# Side-chain preferences of a nanobody directed at a LytTR domain

The target was a LytTR family DNA-binding domain-containing protein from Bacillota, represented by a sequence that may be a single domain: MSRFYTANKRLYCETTTGTCLVHSHLHTLMDQLPPHQFLRISSSEIVRIACVKNFTLTKWGSFQVNLTTGTTTYASRRYTQQIRKAAQL

Its site comprised a strand with neighbouring hydrophobic side chains, the C-terminal helix and adjoining loops. The starting binder was a nanobody of 124 residues: EVQLVESGGGVVQPGGSLRLSCAASGFTFRNYALYWYRQAAGIERELIASISTKGSTYYVDSVKGRFTISRDNSENTMYLQMNSLRAEDTGLYYCAAWNASISGSDPGADVLYWGQGTLVTVSS

Predicted starting complex, target first:
């Protein structure tokens, strides 16, 4: 699996075989995930670090996140500090 | 140009030892948290060990007590000492580096770098 995201007020998990519904909230899920392996990049998205191809700071202060699946997504500016702190562990 | 180059992989018998190295260039090494990942055939890359910029370490349960991560900031190199190797340790071992000090004023800078991997085969 590569990421968790919210859409239409539901939490989904993106996997290699498709998408599944997760019966939790993003905040709660982040607290339960293994340490050092996942990163919250916005109010609505968590990515698995091992599935990140690269992670580029834009000129507007957000991060472009390119996944190994070919998906491009963006970390919000509000979460840049958490991204930096995740590297300290 | 940023590079992470893993070395030290090879073929080893069960119970044996290997020491992996990850040599870094093109960035300020001491500012990066460092990681070892491994990828076995047919599964996704998994974290096995990490070391922070301050030297704090983390290990997943399957390697704890057998593997030791370390860093030498003067040589821009991270190591993984692997003891008591088992067949399930077979895989491609990647180092990764995460910039702990990057700010919003550094456009175009990559936060995360990956190496190309070094192969470890534990076979009877």
């Amino acid at each position: 699996m590569s990421r968790f995201y919210t859409a239409n007020k539901r939490l989904y998990c993106e996997t290699t075989t498709g998408t599944c519904l997760v019966h939790s909230h993003l905040h709660t899920l982040m607290d339960q995930l293994p340490p050092h392996q996942f990163l919250r990049i916005s109010s609505s998205e968590i990515v698995r670090i091992a599935c990140v191809k690269n992670f580029t700071l834009t000129k507007w202060g957000s991060f472009q996140v390119n996944l190994t699946t070919g998906t491009t997504t963006y970390a919000s500016r509000r979460y840049t500090q958490q991204i930096r702190k995740a590297a300290q562990l | 140009e940023v590079q992470l180059v893993e070395s030290g992989g090879g073929v080893v018998q069960p119970g044996g030892s290997l020491r992996l190295s990850c040599a870094a260039s093109g960035f300020t090494f001491r500012n990066y948290a460092l990681y070892w990942y491994r990828q076995a055939a047919g599964i996704e890359r998994e974290l096995i060990a990490s070391i922070s910029t301050k030297g704090s370490t983390y290990y997943v349960d399957s390697v704890k007590g057998r593997f030791t991560i370390s860093r030498d900031n003067s040589e821009n190199t991270m190591y993984l000492q692997m003891n008591s190797l088992r067949a399930e340790d077979t895989g491609l071992y990647y180092c990764a580096a995460w910039n702990a000090s990057i700010s919003g004023s550094d456009p175009g800078a990559d936060v995360l770098y990956w190496g190309q991997g070094t192969l470890v085969t534990v076979s009877s």

Numbering is sequential along each chain and follows no antibody scheme. All structures and outcomes described here were computed, and none was measured. Each trial was compared with the best design then available, called the parent.

## The binder's CDR2 and CDR3 loops

The starting nanobody could not be placed reliably on the target, so its residues had no assignable contacts. Trial 1 substituted Y to M at position 58 in CDR2 and A to D at position 100 in CDR3. The variant showed reduced predicted binding and likewise lacked a dependable pose.

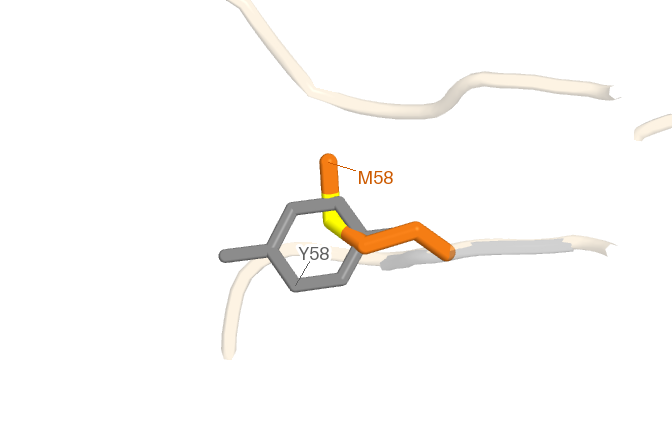
Y to M at position 58, old side chain gray and new orange, with no target residue (blue elsewhere) near enough to draw. In every panel, a dashed line is a polar contact in that particular model; the text goes by what most predictions agree on, which may be fewer bonds.

Trial 2 combined S to D at position 50 in CDR2 with G to V at position 104 in CDR3. Upon these substitutions, the complex was predicted to form less readily, and its geometry remained uncertain.

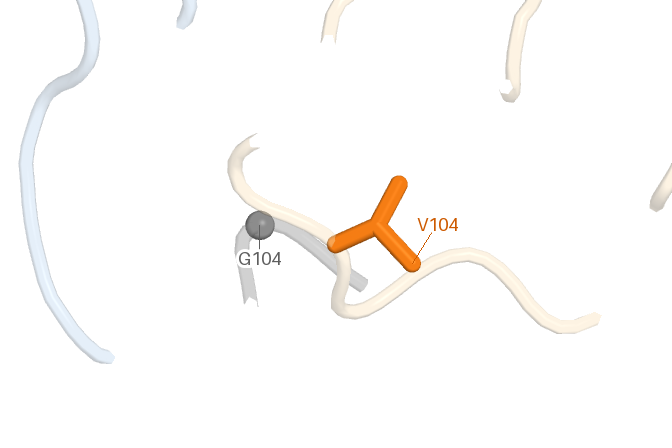
G to V at position 104, with no target residue in drawing range.

Trial 3 changed G to L at position 104 and D to G at position 110, both in CDR3. Binding dropped, according to the model, and no definite orientation emerged.

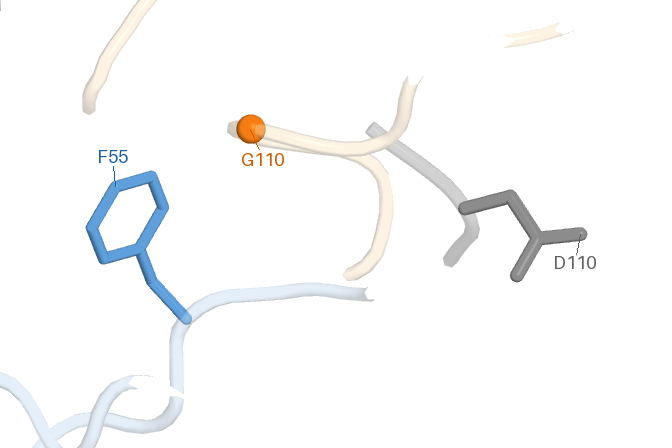
D to G at position 110, with target F55.

Trial 4 introduced two aromatic rings, S to Y at position 52 in CDR2 and A to F at position 109 in CDR3. Given these, the model expected diminished binding, again without a trustworthy placement.

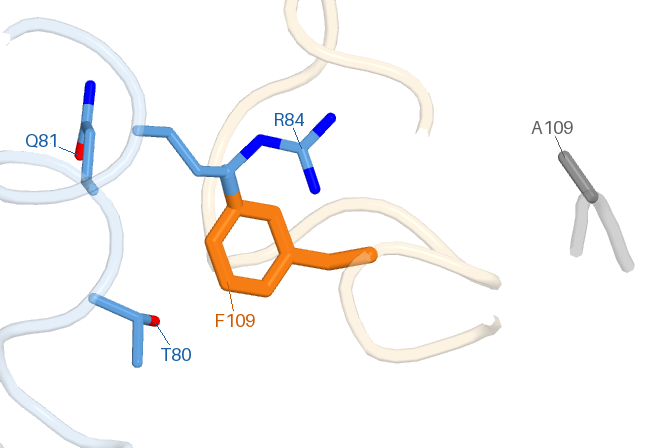
A to F at position 109, with target T80, Q81 and R84.

Trial 5 made CDR3 more acidic through S to E at position 101 and G to D at position 108. Predicted affinity came out behind the parent's, and the interface stayed undefined.

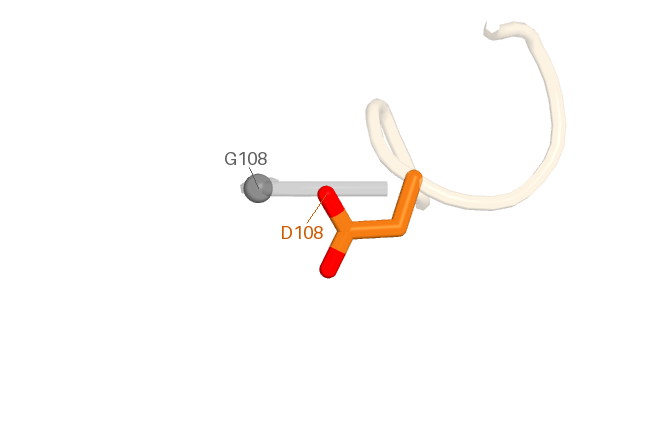
G to D at position 108, with no target residue close enough to show.

Trial 6 paired S to E at position 52 with A to I at position 109. The model indicated that these likely diminished binding. As before, there were no reliable contacts from which to infer a cause.

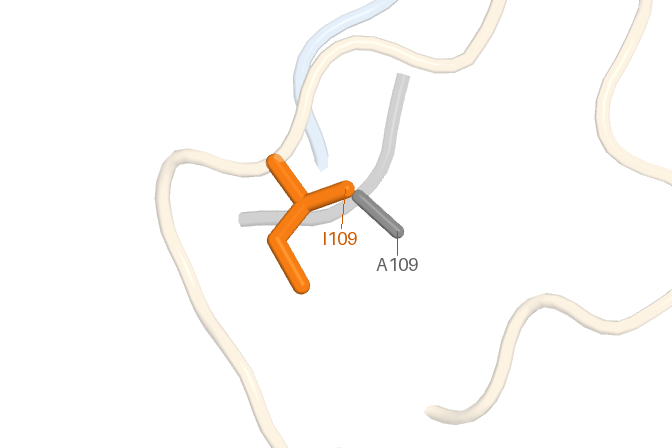
A to I at position 109, with no target residue nearby.

Trial 7 changed K to R at position 54 in CDR2 and G to R at position 104. The variant showed greatly improved predicted binding and became the parent. In its now defined pose, binder R54 grazed target Q88, and binder R104 hydrogen-bonded to the backbone of target G61. That bond may have helped to locate CDR3. However, R104 also lay near the like charges of target R77 and R84, so the contacts explained the gain only partly, and neither substitution could be credited alone.

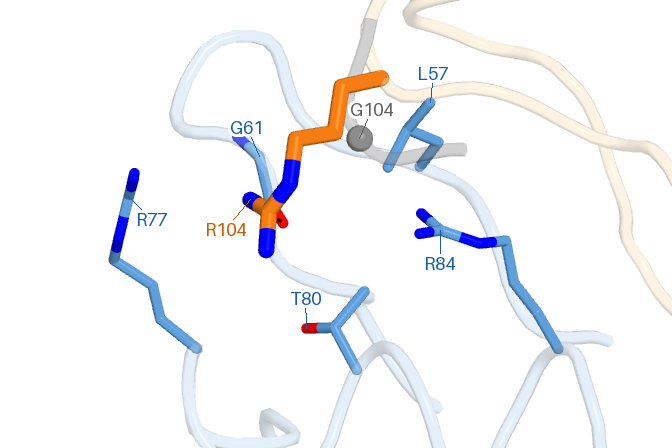
G to R at position 104, with target G61, R77 and R84.

## The target's strand and adjacent hydrophobic patch

Trial 8 substituted D to Y at position 106 and G to T at position 108. Binder D106 had brushed target L57, while G108 had shared a backbone hydrogen bond with it. The complex was predicted to form far less readily, and the defined pose was lost. Glycine permits backbone angles that a branched residue resists, so T108 may have distorted the loop, although Y106 could also have contributed.

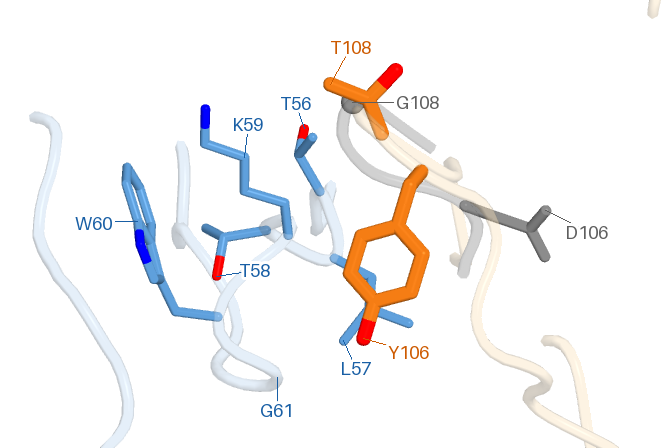
D to Y at position 106 and G to T at position 108, beside target T56 through G61.

Trial 9 changed W to F at position 98 and P to V at position 107, both in CDR3. W98 had rested against target L39, I49, F55, I83, A86 and A87 and hydrogen-bonded to the I83 backbone; P107 had lain against target K59. Modelled binding rose, and both substitutions were carried forward.

F98 contacted target F55, F63, I83, R84 and A87, while V107 spanned target L57, T58 and K59. Binder D110 gained a hydrogen bond and packing with target N54, and binder L47 exchanged packing against target Q37 for a backbone hydrogen bond. Binder E44 and Y58 lost contacts with target M1 and P35, respectively. The smaller ring and the removal of proline's constraint may together have let CDR3 settle along the strand.

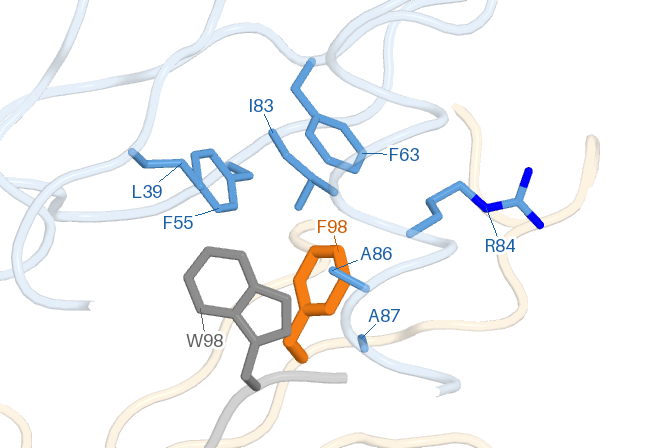
W to F at position 98, among target F55, F63, I83, R84 and A87.

Trial 10 restored two original residues, R to K at position 54 and F to W at position 98. In this parent R54 lay against target Q88, and F98 occupied the hydrophobic patch. The model expected greatly diminished binding. K54 made no persistent contact, and W98 returned to target L39 and I49 at the expense of F63 and R84. Binder Y35 gained a bond to the backbone of target A86, but the backbone bonds from binder L47 to target Q37 and binder A109 to target L57 disappeared. The larger ring may have displaced the loop, though its effect was not separable from the loss of arginine.

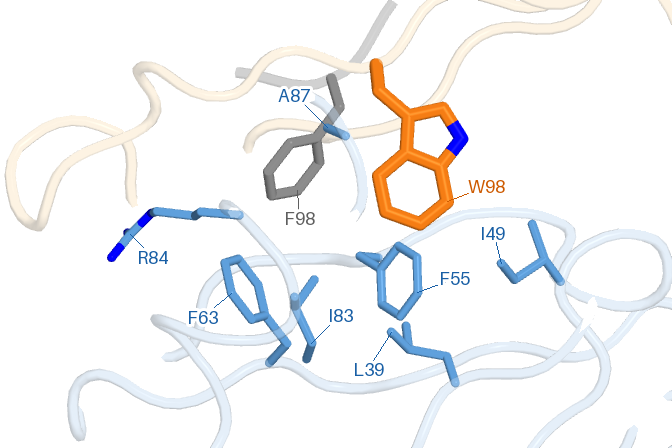
F to W at position 98, with target L39, I49, F55 and F63.

Trial 11 changed I to G at position 102 and L to W at position 112 in CDR3. I102 had contacted target L57, F63 and R84, also bonding to R84 through its backbone, and L112 had covered target V52 and F55. Predicted affinity came out about even, and the parent was retained. G102 scarcely reached target R84, whereas W112 met target I49, N54 and F55, and binder A100 gained packing against target Q88. A loss at one position may have offset a gain at the other.

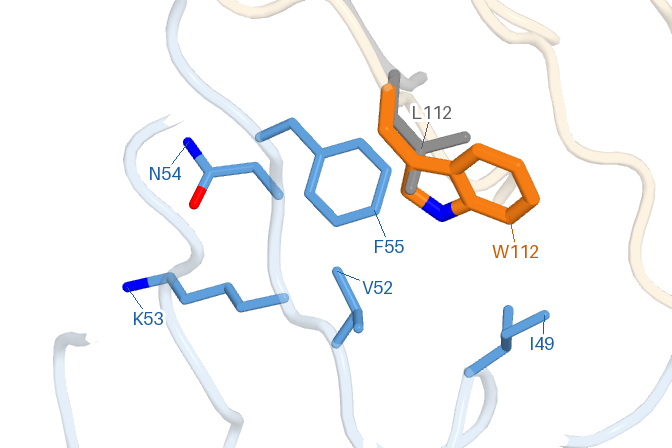
L to W at position 112, with target I49, V52, N54 and F55.

## Between the strand and the target's C-terminal helix

Trial 12 substituted T to S at position 53 in CDR2 and V to T at position 111 in CDR3. T53 had formed a backbone hydrogen bond with target A87; V111 had formed one with target F55 while nestling against target F55 and F63. According to the model, the pair likely diminished binding severely, and no reliable pose remained. Threonine resembles valine in shape, but its hydroxyl probably suited this aromatic surface poorly. The methyl group lost at position 53 may also have mattered.

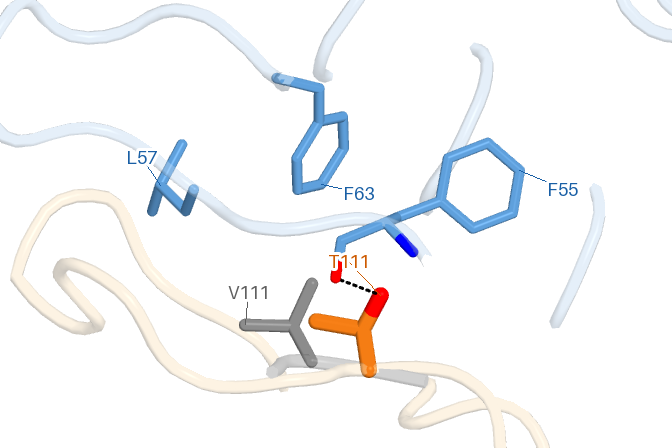
V to T at position 111, with target F55, L57 and F63.

Trial 13 changed A to S at position 100 and A to F at position 109. A100 had sat against target A87 with its backbone bonded to target Q88, and A109 had paired with the backbone of target L57. The variant showed sharply reduced predicted binding. F109 kept that pairing, while S100 bonded instead to the backbone of target A87. Binder F98 lost target F63 and R84, and binder L47 lost its bond to target Q37. A new polar contact apparently did not compensate for disturbed packing.

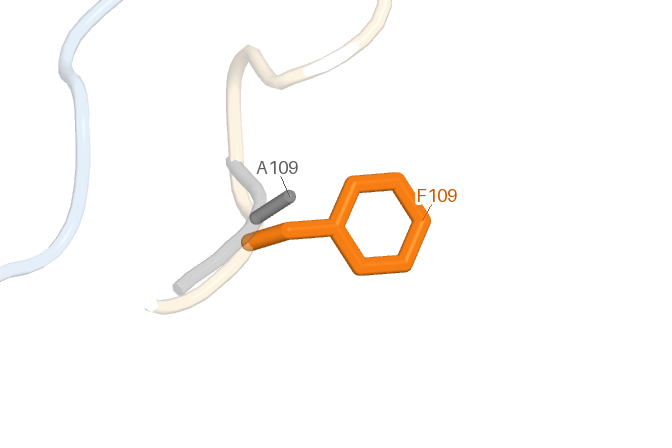
A to F at position 109, with no target residue near enough to appear.

Trial 14 combined S to M at position 56 in CDR2 with A to Y at position 100. S56 had hydrogen-bonded to the backbone of target L89, near the contacts of A100 with target A87 and Q88. The complex was predicted to form far less readily. M56, lacking a hydroxyl, only skimmed target L89, and the backbone of Y100 bonded to target R84. Binder I102 lost its packing against target F63 and R84, suggesting that tyrosine was too large for the space beside the helix.

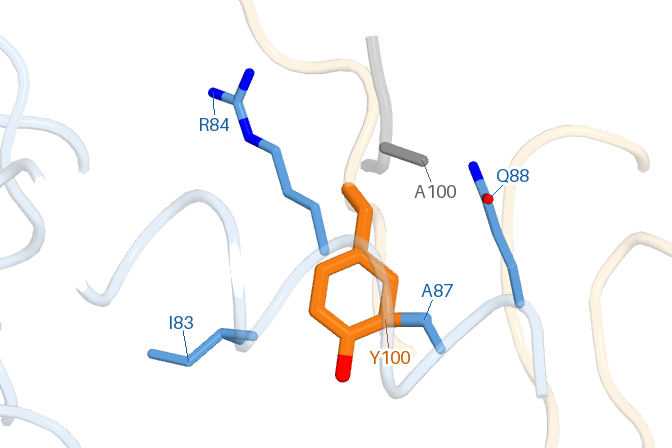
A to Y at position 100, with target I83, R84, A87 and Q88.

## The target's H36 loop and strand edge

Trial 15 substituted Y to R at position 58 and L to R at position 112. Y58 had leaned on target H36, and L112 on target V52 and F55. Binding dropped in the model. R58 made only glancing contact with H36, and R112 retained F55 alone, although binder W114 gained contact with target A50. Flexible, charged side chains probably covered these surfaces less well than those they replaced.

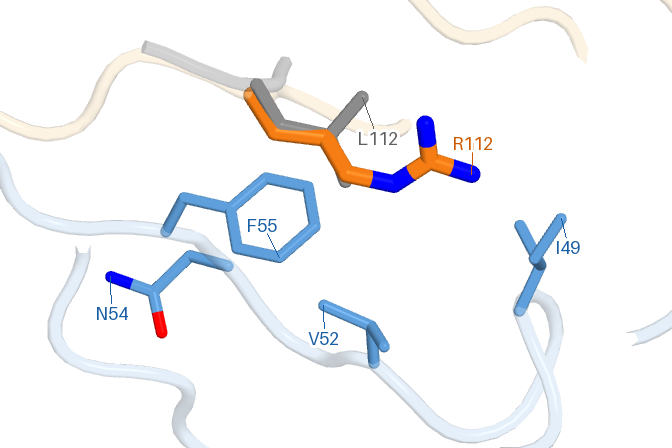
L to R at position 112, with target I49, V52, N54 and F55.

Trial 16 again changed Y to R at position 58, opposite target H36, together with V to Y at position 111, which had faced target F55 and F63. The model expected greatly diminished binding. Locally, R58 packed against and hydrogen-bonded to H36, and Y111 kept valine's contacts while adding target L57. Elsewhere, binder V107 lost target L57, and binder L47 and D110 lost their bonds to target Q37 and N54, respectively. The tyrosine may have gained its contact by displacing its neighbours.

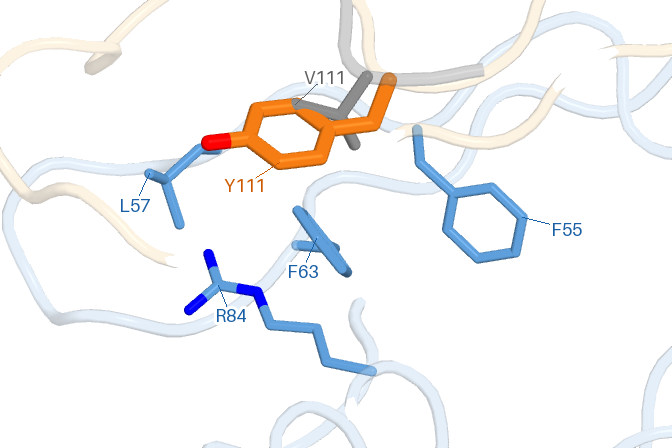
V to Y at position 111, with target F55, L57, F63 and R84.

Trial 17 changed A to K at position 109 and D to N at position 110. A109 had paired with the backbone of target L57, while D110 had touched target N54 and hydrogen-bonded to both it and target T56. Predicted affinity came out ahead, and the variant became the parent.

K109 preserved the backbone pairing, and N110 still lay against N54 but made neither hydrogen bond. Binder W114 gained contact with target A50, as it had in several unsuccessful variants. The contacts therefore did not explain the improvement.

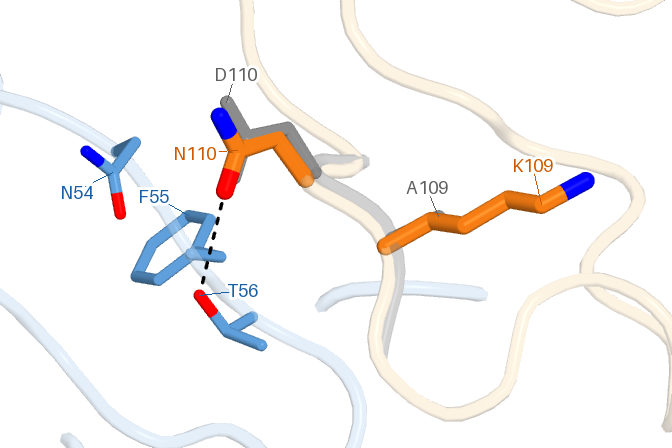
A to K at position 109 and D to N at position 110, with target N54, F55 and T56.

Trial 18 substituted G to I at position 108 and L to Y at position 112. G108 had bonded to the backbone of target L57, and L112 had covered target V52 and F55. The model indicated that these likely diminished binding by a wide margin, and it could no longer place the nanobody with confidence. Because a large aromatic residue had been tolerated at position 112 in trial 11, the loss of glycine was the more plausible cause.

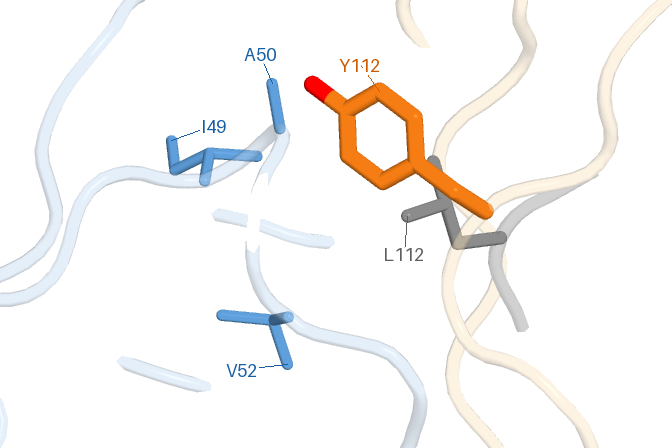
L to Y at position 112, with target I49, A50 and V52.

Trial 19 changed I to L at position 102 and G to S at position 108. I102 had rested on target L57, F63 and R84, and G108 had paired with the L57 backbone. The variant showed greatly reduced predicted binding and had no dependable pose. Even serine may have been incompatible with the loop's shape at position 108, although the altered branching at position 102 could not be excluded.

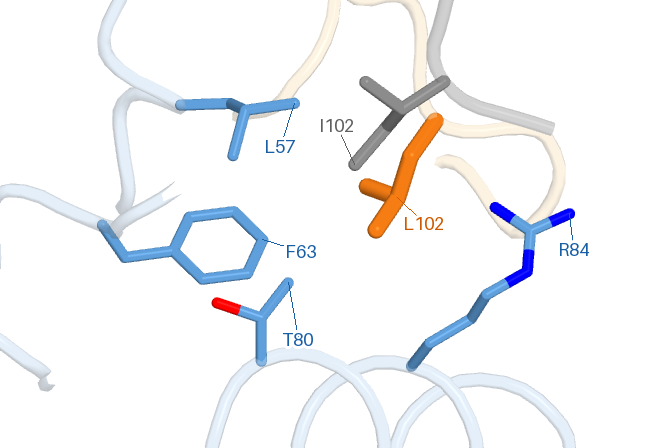
I to L at position 102, with target L57, F63, T80 and R84.

## The interface as a whole

The best design was that of trial 17, predicted to bind far better than the starting nanobody. It carried R54 and R104 from trial 7, F98 and V107 from trial 9, and K109 and N110 from trial 17: EVQLVESGGGVVQPGGSLRLSCAASGFTFRNYALYWYRQAAGIERELIASISTRGSTYYVDSVKGRFTISRDNSENTMYLQMNSLRAEDTGLYYCAAFNASISRSDVGKNVLYWGQGTLVTVSS

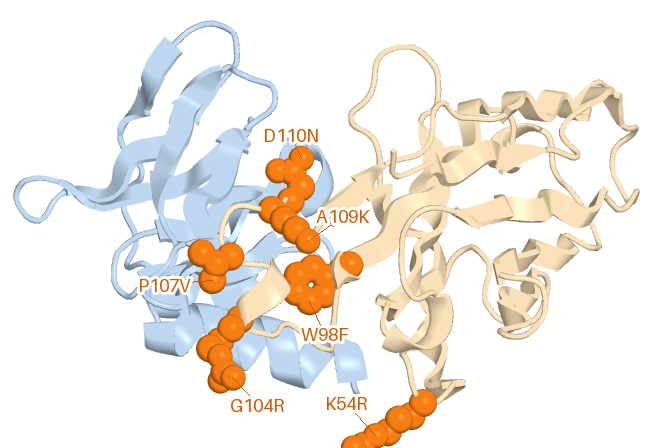
The final complex, with the target pale blue, the binder pale orange and the substituted side chains as orange spheres.

The predictions favored a CDR3 that paired with the target's strand, through the backbones of binder G108 and K109 at target L57 and binder V111 at target F55. Beside this pairing they favored closely fitting hydrophobic side chains: F98, I102 and V111 around target F55, L57 and F63, flanked by V107 and L112. At the target's C-terminal end, the preferred binder residues were a small, nonpolar A100 and a hydrogen-bonding S56, while Y58 covered target H36. The binder pairs R54 with R104 and K109 with N110 were favored for less evident reasons.

Because substitutions always came in pairs, the cautions remained inferences. The predictions disfavored every tested replacement of binder G108, polar or bulky residues at positions 100 and 111, arginine at positions 58 and 112, and a return to tryptophan at position 98. An added local contact was seldom favored when it came at the cost of the surrounding packing and hydrogen bonds.